The target is the flagellar protein FlgN from an unclassified Devosia.

Target sequence, possibly a single domain of the protein: MTSEQTELDTQFGFLITLMTELTALLDRENRALEAGLRTSLAFAAERTHERKAELSAELETWVSQVRSGQINLGLASPDVREQVTASSEALDAVVKENMERLKAGIETTRTRVEAIMSAIREQATSEGAYDATGRRARISDAPSSLLV

Starting nanobody (VHH), numbered sequentially along the chain: QVQLQESGGGLVQPGSSLRLSCAASGFTFDDYFMHWVRQAPGKGPEWVSIIGGSGDVTNYATSVKGRFSISRDNPSKTLYLQMNSLRPEDSAVYYCARHESPLQPVSALMNSKYRGQGTQVTVSS

Predicted starting complex, target first:
């Protein structure tokens, strides 16, 4: 209605667009993480880390200004307030998924490294044992009997 | 330094279509949100549309939604505005502008450092 309300609605439209782009970027990252390490590394090799950092920094500026009261969301029109809320909820959900997938990826990598190091140690011990014919002594309980 | 050049304006009849182009150089085009802004004689600037760096995310002023379409071609560093169902009230100089700041007021989009020189669109019977 007022000129000030029109200006705020336009500026919050820019925020909605920013949040939507960051949501789309994080959703693509989440699907890459779901697909596995090779796909995740390919996604990371693009300029996506730089883009994510830029969008996040712009969003942090917005959040700071809203929290300090320098920008008042309550002065925007009802439709714009509703859209800002919806866009923030969508972004929050994608961020929560992104954090969970990143955490799971770290744990999976750690577990694989530990398993590889254990197998290397065990193989080194077994390969030092040859019988009188020069053939490797057969030790093998199949690793397929793993307990968990 | 940022350089933007608009083209494609002209004199057309109501109901016609026009496609505006904006050639960009002097910056990493793909990294920036881009705007179209217009200004009619004797009026303040009016924001028209915004597009995200990927080209997939767009928004429009209520006055043009459903009639105008913003797009970009990142390889050619070109921004477009497809304007359909043109009306006399769409007559203005149209500018493309680079998004500079999270809290950028509409008036800041008219800073000559961050916009082109404009292309005139006149819709008249």
């Amino acid at each position: 209605m007022t000129s000030e309300q029109t200006e705020l609605d336009t500026q919050f439209g820019f925020l909605i667009t920013l949040m939507t782009e960051l949501t789309a970027l994080l959703d693509r990252e989440n699907r890459a993480l779901e697909a596995g390490l090779r796909t995740s590394l390919a996604f990371a090799a693009e300029r996506t880390h730089e883009r994510k950092a830029e969008l996040s920094a712009e969003l942090e500026t917005w959040v700071s200004q809203v929290r300090s009261g320098q920008i008042n969301l309550g002065l925007a029109s009802p439709d714009v307030r509703e859209q800002v809320t919806a866009s923030s909820e969508a972004l929050d959900a994608v961020v929560k998924e992104n954090m969970e997938r990143l955490k799971a990826g770290i744990e999976t990598t750690r577990t694989r490294v530990e398993a590889i190091m254990s197998a290397i140690r065990e193989q080194a011990t077994s390969e030092g044992a040859y019988d009188a014919t020069g053939r490797r002594a057969r030790i093998s309980d199949a690793p397929s009997s793993l307990l968990v | 330094q940022v350089q933007l050049q608009e083209s494609g304006g002209g004199l057309v009849q109501p109901g016609s279509s026009l496609r505006l182009s904006c050639a960009a150089s002097g910056f990493t085009f793909d990294d920036y949100f881009m705007h179209w802004v217009r200004q009619a004689p004797g009026k303040g600037p009016e924001w028209v549309s915004i597009i995200g760096g990927s080209g997939d995310v767009t928004n429009y002023a209520t006055s043009v939604k459903g009639r105008f379409s913003i797009s970009r071609d990142n390889p050619s560093k070109t921004l477009y505005l497809q304007m359909n169902s043109l009306r006399p009230e769409d007559s203005a100089v149209y500018y493309c502008a680079r998004h500079e700041s999270p809290l950028q007021p509409v008036s800041a989009l008219m800073n000559s450092k961050y916009r082109g020189q404009g292309t005139q669109v006149t819709v008249s019977s």

All structures were modelled, and whether a substitution strengthened, weakened or maintained binding was computed rather than measured.

Trial 1 combined Phe33→Glu in the binder's CDR1 with Pro102→Asn in CDR3, and predicted binding was far weaker than for the starting design. Phe33 had rested against the target's Thr17, Leu18, Glu21 and Leu55, and Pro102 against its Glu58 and Thr61. The variant could not be placed reliably, so its contacts were unknown. A carboxylate would probably be a poor replacement for an aromatic ring among leucines and beside another glutamate, but the proline substitution may also have contributed.

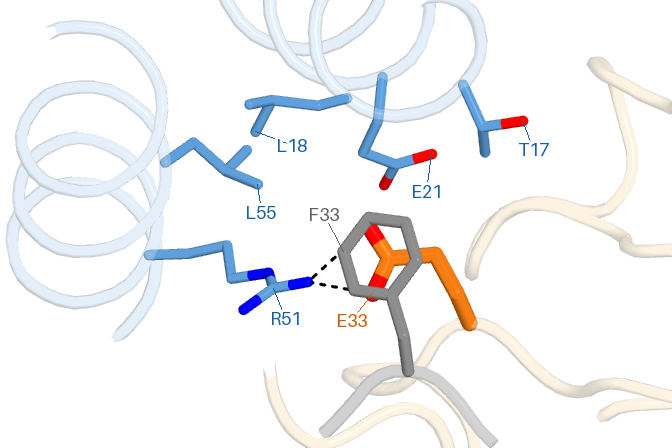
Phe33→Glu, with the old side chain in gray, the new one in orange, and target residues Thr17, Leu18, Glu21, Arg51 and Leu55 in blue. The close-ups each come from a single predicted structure, whose polar contacts are dashed; the text counts only contacts that most of the models share.

Trial 2 made two CDR3 substitutions, His99→Tyr and Pro102→Met, and was inferior by the score. His99 had lain against the target's Phe14 and hydrogen-bonded to its Glu58, which the binder's Pro102 also touched. No dependable model of the new complex emerged. The longer tyrosine may not have reproduced the histidine's geometry, and methionine would lift the restraint that proline places on a loop's backbone, though the two effects could not be separated.

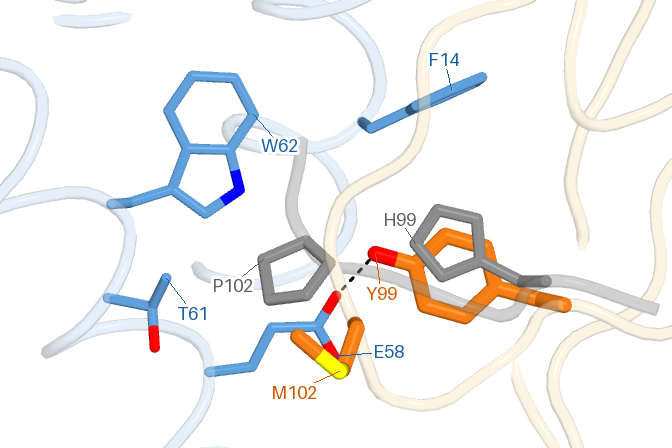
His99→Tyr and Pro102→Met beside target residues Phe14, Glu58, Thr61 and Trp62.

In trial 3, Val57→Asn in CDR2 gave a predicted loss. The valine had sat against Thr17, Thr20 and Glu21 on a target helix, while the position of the asparagine variant was uncertain. These target residues are polar, but their methyl and methylene groups offer a surface for a small aliphatic side chain. An amide there might give up water without finding hydrogen bonds in return.

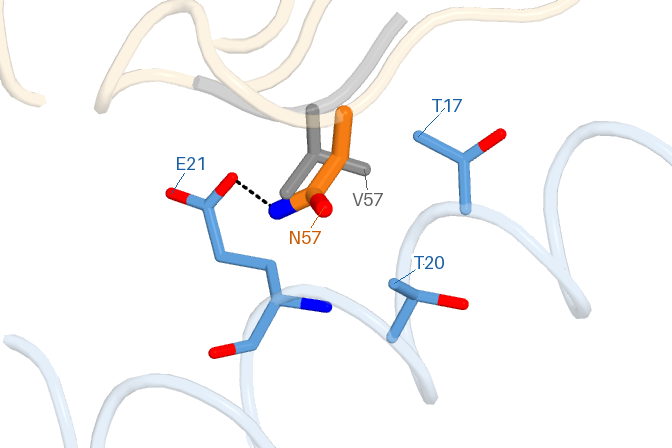
Val57→Asn with the target's Thr17, Thr20 and Glu21.

Trial 4 paired His35→Arg in CDR1 with Ser101→Lys in CDR3, for a large predicted loss. His35 had contacted the target's Phe14, whereas Ser101 had only grazed its Glu58. With no trustworthy placement of the variant, any explanation was tentative. Fitting a long, charged arginine beside the phenyl ring seemed the likelier difficulty, but neither substitution was tested alone.

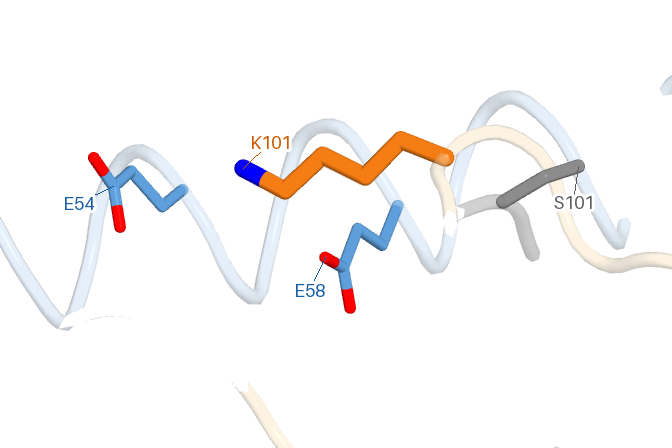
Ser101→Lys near the target's Glu54 and Glu58.

Trial 5, Gly52→Lys in CDR2, was far inferior by the score, leaving the starting design as the running best. The glycine had made only marginal contact with the target's Glu21, and the lysine variant had no well-defined binding mode. A glycine can matter despite touching little, because it lets a loop approach closely or adopt backbone angles that other residues resist. Either could have applied here.

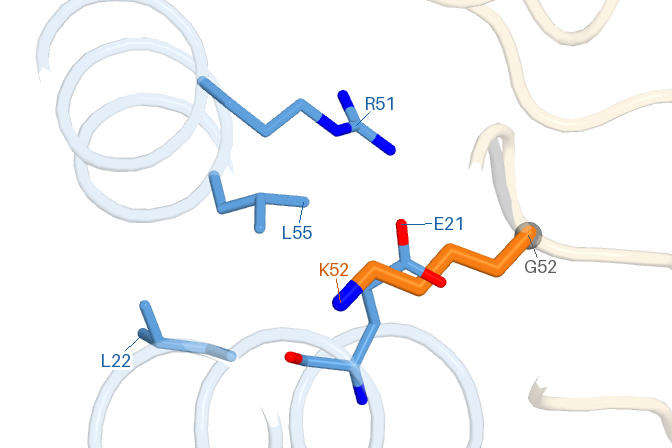
Gly52→Lys, with the variant laid onto the earlier design's pose, among target residues Glu21, Leu22, Arg51 and Leu55.

Trial 6 introduced Leu103→Asn in CDR3, and predicted binding was stronger. The leucine had leaned on the target's Trp62, Gln65 and Ile71, with a backbone hydrogen bond to its Gln11. Asparagine kept that bond and the contacts with Trp62 and Ile71, and it hydrogen-bonded to Gln65. The gain plausibly came from giving the glutamine a polar partner of roughly leucine's shape. This variant became the running best.

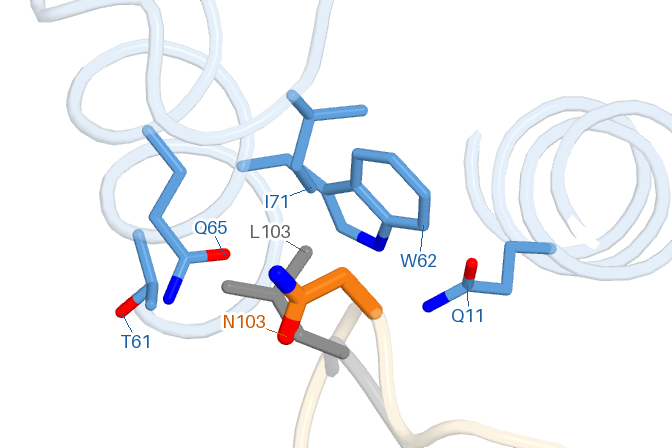
Leu103→Asn among target residues Gln11, Thr61, Trp62, Gln65 and Ile71.

Trial 7 combined Val57→Ala in CDR2 with Ser101→Arg in CDR3 and was superior by the score. Alanine touched the target's Thr17, Thr20 and Glu21 as valine had, and arginine, like the serine, scarcely reached its Glu58. Elsewhere, the binder's Asn59 gained a hydrogen bond to the backbone of target Gly13. The binder's Asp56 settled against target Ala24, while also coming near the like-charged Glu21. A smaller residue at 57 may have let CDR2 sit closer, but the gain could be assigned only to the pair. Both substitutions were carried forward.

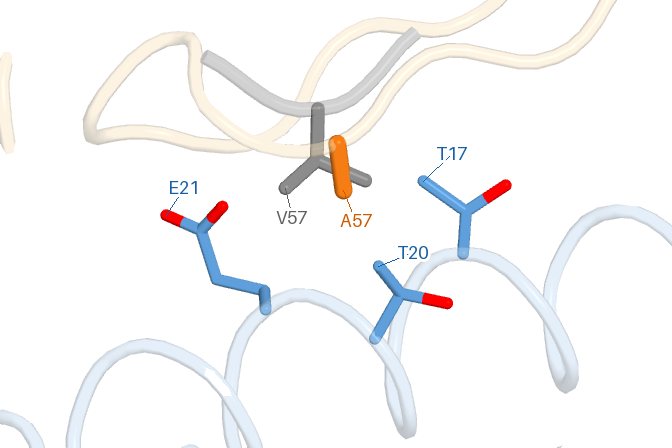
Val57→Ala against the target's Thr17, Thr20 and Glu21.

With Ile50→Trp in CDR2, trial 8 produced much weaker predicted binding than the running best. The isoleucine had fitted against the target's Phe14 and Thr17, and the tryptophan variant could not be positioned with confidence. Both side chains are hydrophobic, so size and shape were the probable cause: a rigid indole may not fit a space that isoleucine already fills.

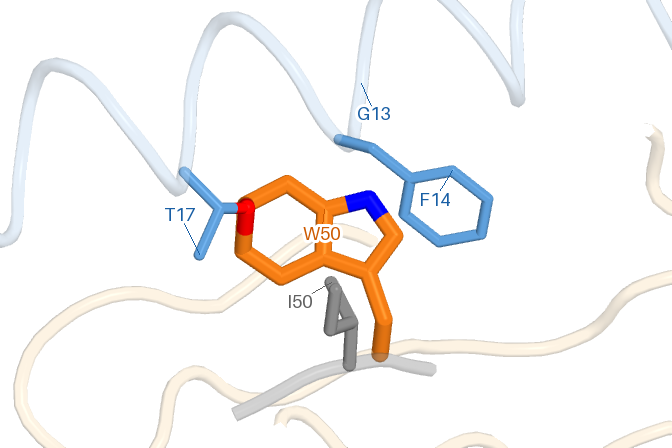
Ile50→Trp beside target residues Gly13, Phe14 and Thr17.

Trial 9 tested Gly52→Asn and brought a large predicted loss. In the running best, this glycine only brushed the target's Thr17 and Glu21, and the variant gave no reliable contacts to compare. Since a modest, neutral side chain fared badly just as the long, charged lysine had, a need for space or for glycine's backbone freedom seemed a better explanation than charge.

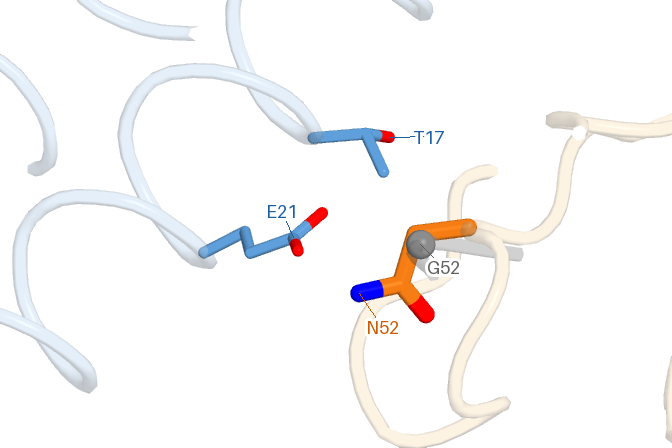
Gly52→Asn next to the target's Thr17 and Glu21.

In trial 10, Ala57→Arg was far inferior by the score. Alanine had nestled against the target's Thr17, Thr20 and Glu21, and the arrangement with arginine remained unresolved. A salt bridge to Glu21 might look attractive on paper, but it requires room for the whole side chain, which this position probably lacked.

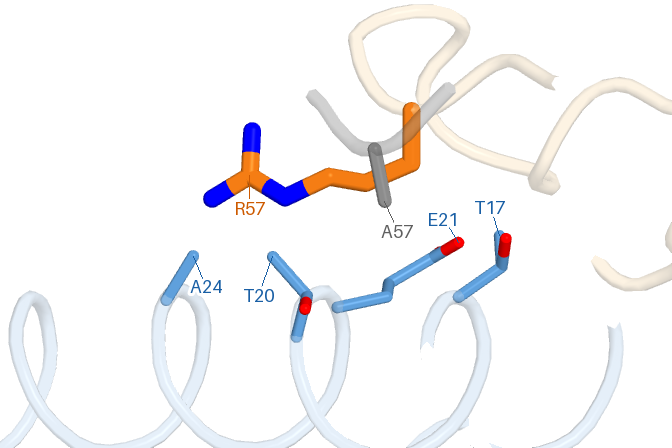
Ala57→Arg with target residues Thr17, Thr20, Glu21 and Ala24.

Trial 11, Asn59→Thr in CDR2, left predicted binding about the same. The hydrogen bond to the backbone of target Gly13 gave way to simple contact with that residue and a hydrogen bond to target Thr17. The target's Phe14 lost contact with the binder's His35 and framework Trp47 but picked up its Phe33. Trp47 also reached target Asp9 and Gly13, and the binder's Asp56 was no longer close to target Glu21. These exchanges apparently balanced out, and the running best kept Asn59.

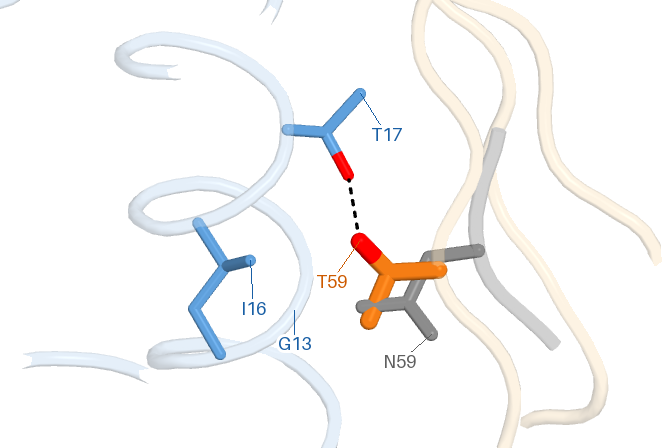
Asn59→Thr alongside the target's Gly13, Ile16 and Thr17.

Ala57→His, in trial 12, resulted in a large predicted loss. Histidine still touched the target's Thr20 and Glu21 but lost alanine's contact with Thr17. The neighboring binder residue Asp56 lost its contact with target Ala24 and a salt bridge to target Arg28, although it also escaped the like charge of Glu21. The ring likely displaced this part of CDR2 from the helix. Together with the asparagine and arginine results, this suggested that position 57 suited a small, nonpolar side chain.

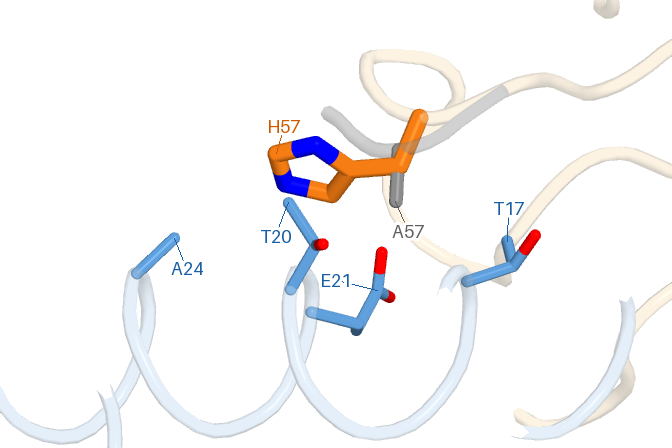
Ala57→His beside target residues Thr17, Thr20, Glu21 and Ala24.

Trial 13 made the CDR2 substitution Gly53→Ser, which yielded a predicted gain. Glycine had offered a backbone hydrogen bond to the target's Glu21. Serine preserved it and added side-chain hydrogen bonds to both Glu21 and the target's Arg51. A hydroxyl can donate to a carboxylate and accept from a guanidinium while adding little bulk, which probably explained the result. Ser53 joined the running best.

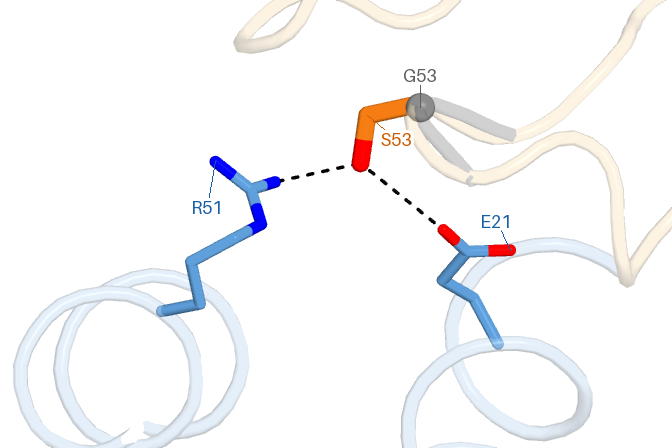
Gly53→Ser with the target's Glu21 and Arg51.

In trial 14, Asp56→Leu in CDR2 was about level with the running best by the score. The aspartate had touched target Ala24 and formed a salt bridge with Arg28, at the price of lying near Glu21. Leucine spread across the target's Glu21, Ala24, Leu25 and Arg28 and made a backbone hydrogen bond to Glu21, but the binder's Ser53 and Ser54 lost their side-chain bonds to that glutamate. Broader packing and relief of repulsion seemed to offset the lost polar interactions. Asp56 was retained.

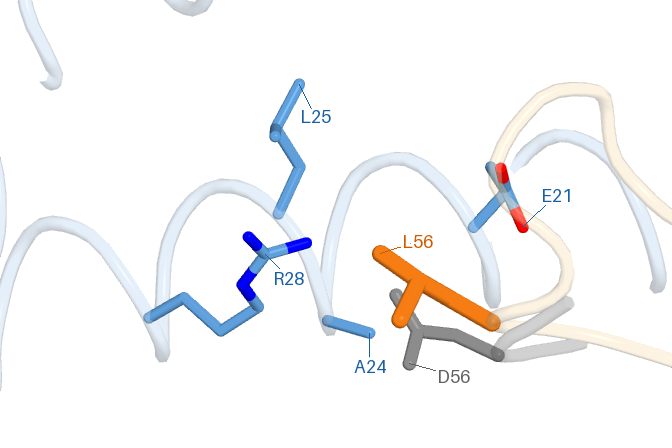
Asp56→Leu among target residues Glu21, Ala24, Leu25 and Arg28.

Trial 15 tested Asn103→Ser in CDR3, and predicted binding was essentially unchanged. Serine maintained the backbone hydrogen bond to the target's Gln11, the contact with Trp62 and the hydrogen bond to Gln65, but no longer reached Ile71. This suggested that a polar partner for Gln65, which leucine could not supply, mattered more than touching Ile71. The running best kept Asn103.

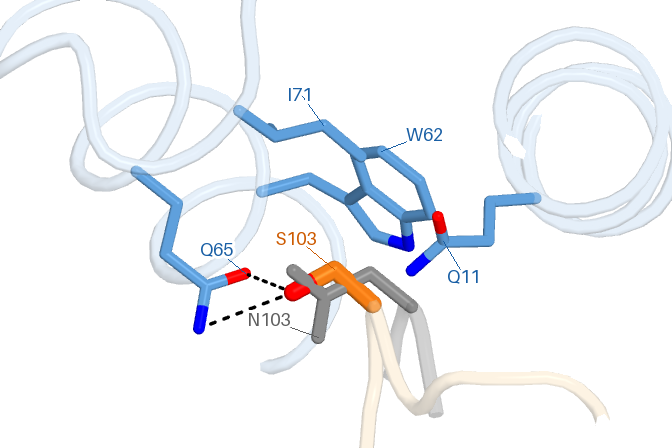
Asn103→Ser near the target's Gln11, Trp62, Gln65 and Ile71.

The best design overall was the one from trial 13, carrying Gly53→Ser, Val57→Ala, Ser101→Arg and Leu103→Asn. Its predicted binding was far stronger than that of the starting design, and its interface was modelled with confidence.

Its sequence: QVQLQESGGGLVQPGSSLRLSCAASGFTFDDYFMHWVRQAPGKGPEWVSIIGSSGDATNYATSVKGRFSISRDNPSKTLYLQMNSLRPEDSAVYYCARHERPNQPVSALMNSKYRGQGTQVTVSS

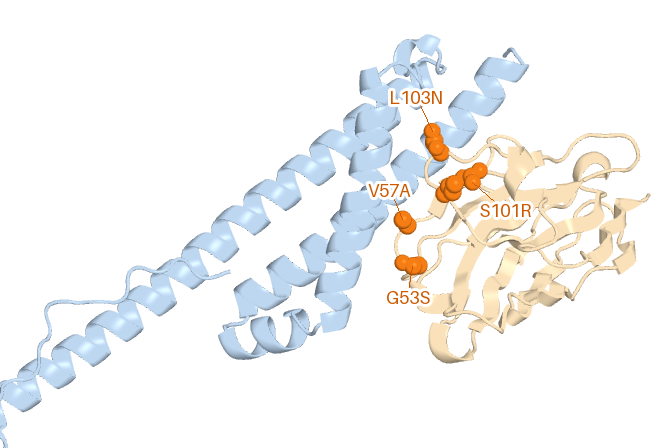
The whole final complex, with the target in pale blue, the binder in pale orange, and the side chains that differ from the start as orange spheres.

For this target, the predictions favored a closely fitted hydrophobic center with small hydrogen-bonding residues around it. The binder's His35, Trp47, Ile50 and His99 surrounded target Phe14, while its Phe33 covered the patch around target Leu18 and Leu55. In CDR3, Pro102 lay against target Glu58, Thr61 and Trp62, and Val106 against target Glu7 and Thr10. Support for keeping Phe33, His35, His99 and Pro102 came only from paired substitutions, and Trp47 and Val106 were never varied.

Around the target's Glu21, the predictions favored a compact CDR2, with glycine at 52, serine hydroxyls at 53 and the untested 54, and a small nonpolar residue such as alanine at 57. At binder position 103 they preferred a short polar side chain able to bond with target Gln65, whether asparagine or serine. Positions 56 and 59 were more forgiving, accepting leucine and threonine respectively. The substitutions to avoid, by these predictions, were an added side chain at 52, a bulky ring at 50, a large or polar residue at 57 and, less certainly, a charged residue at 33 or 35.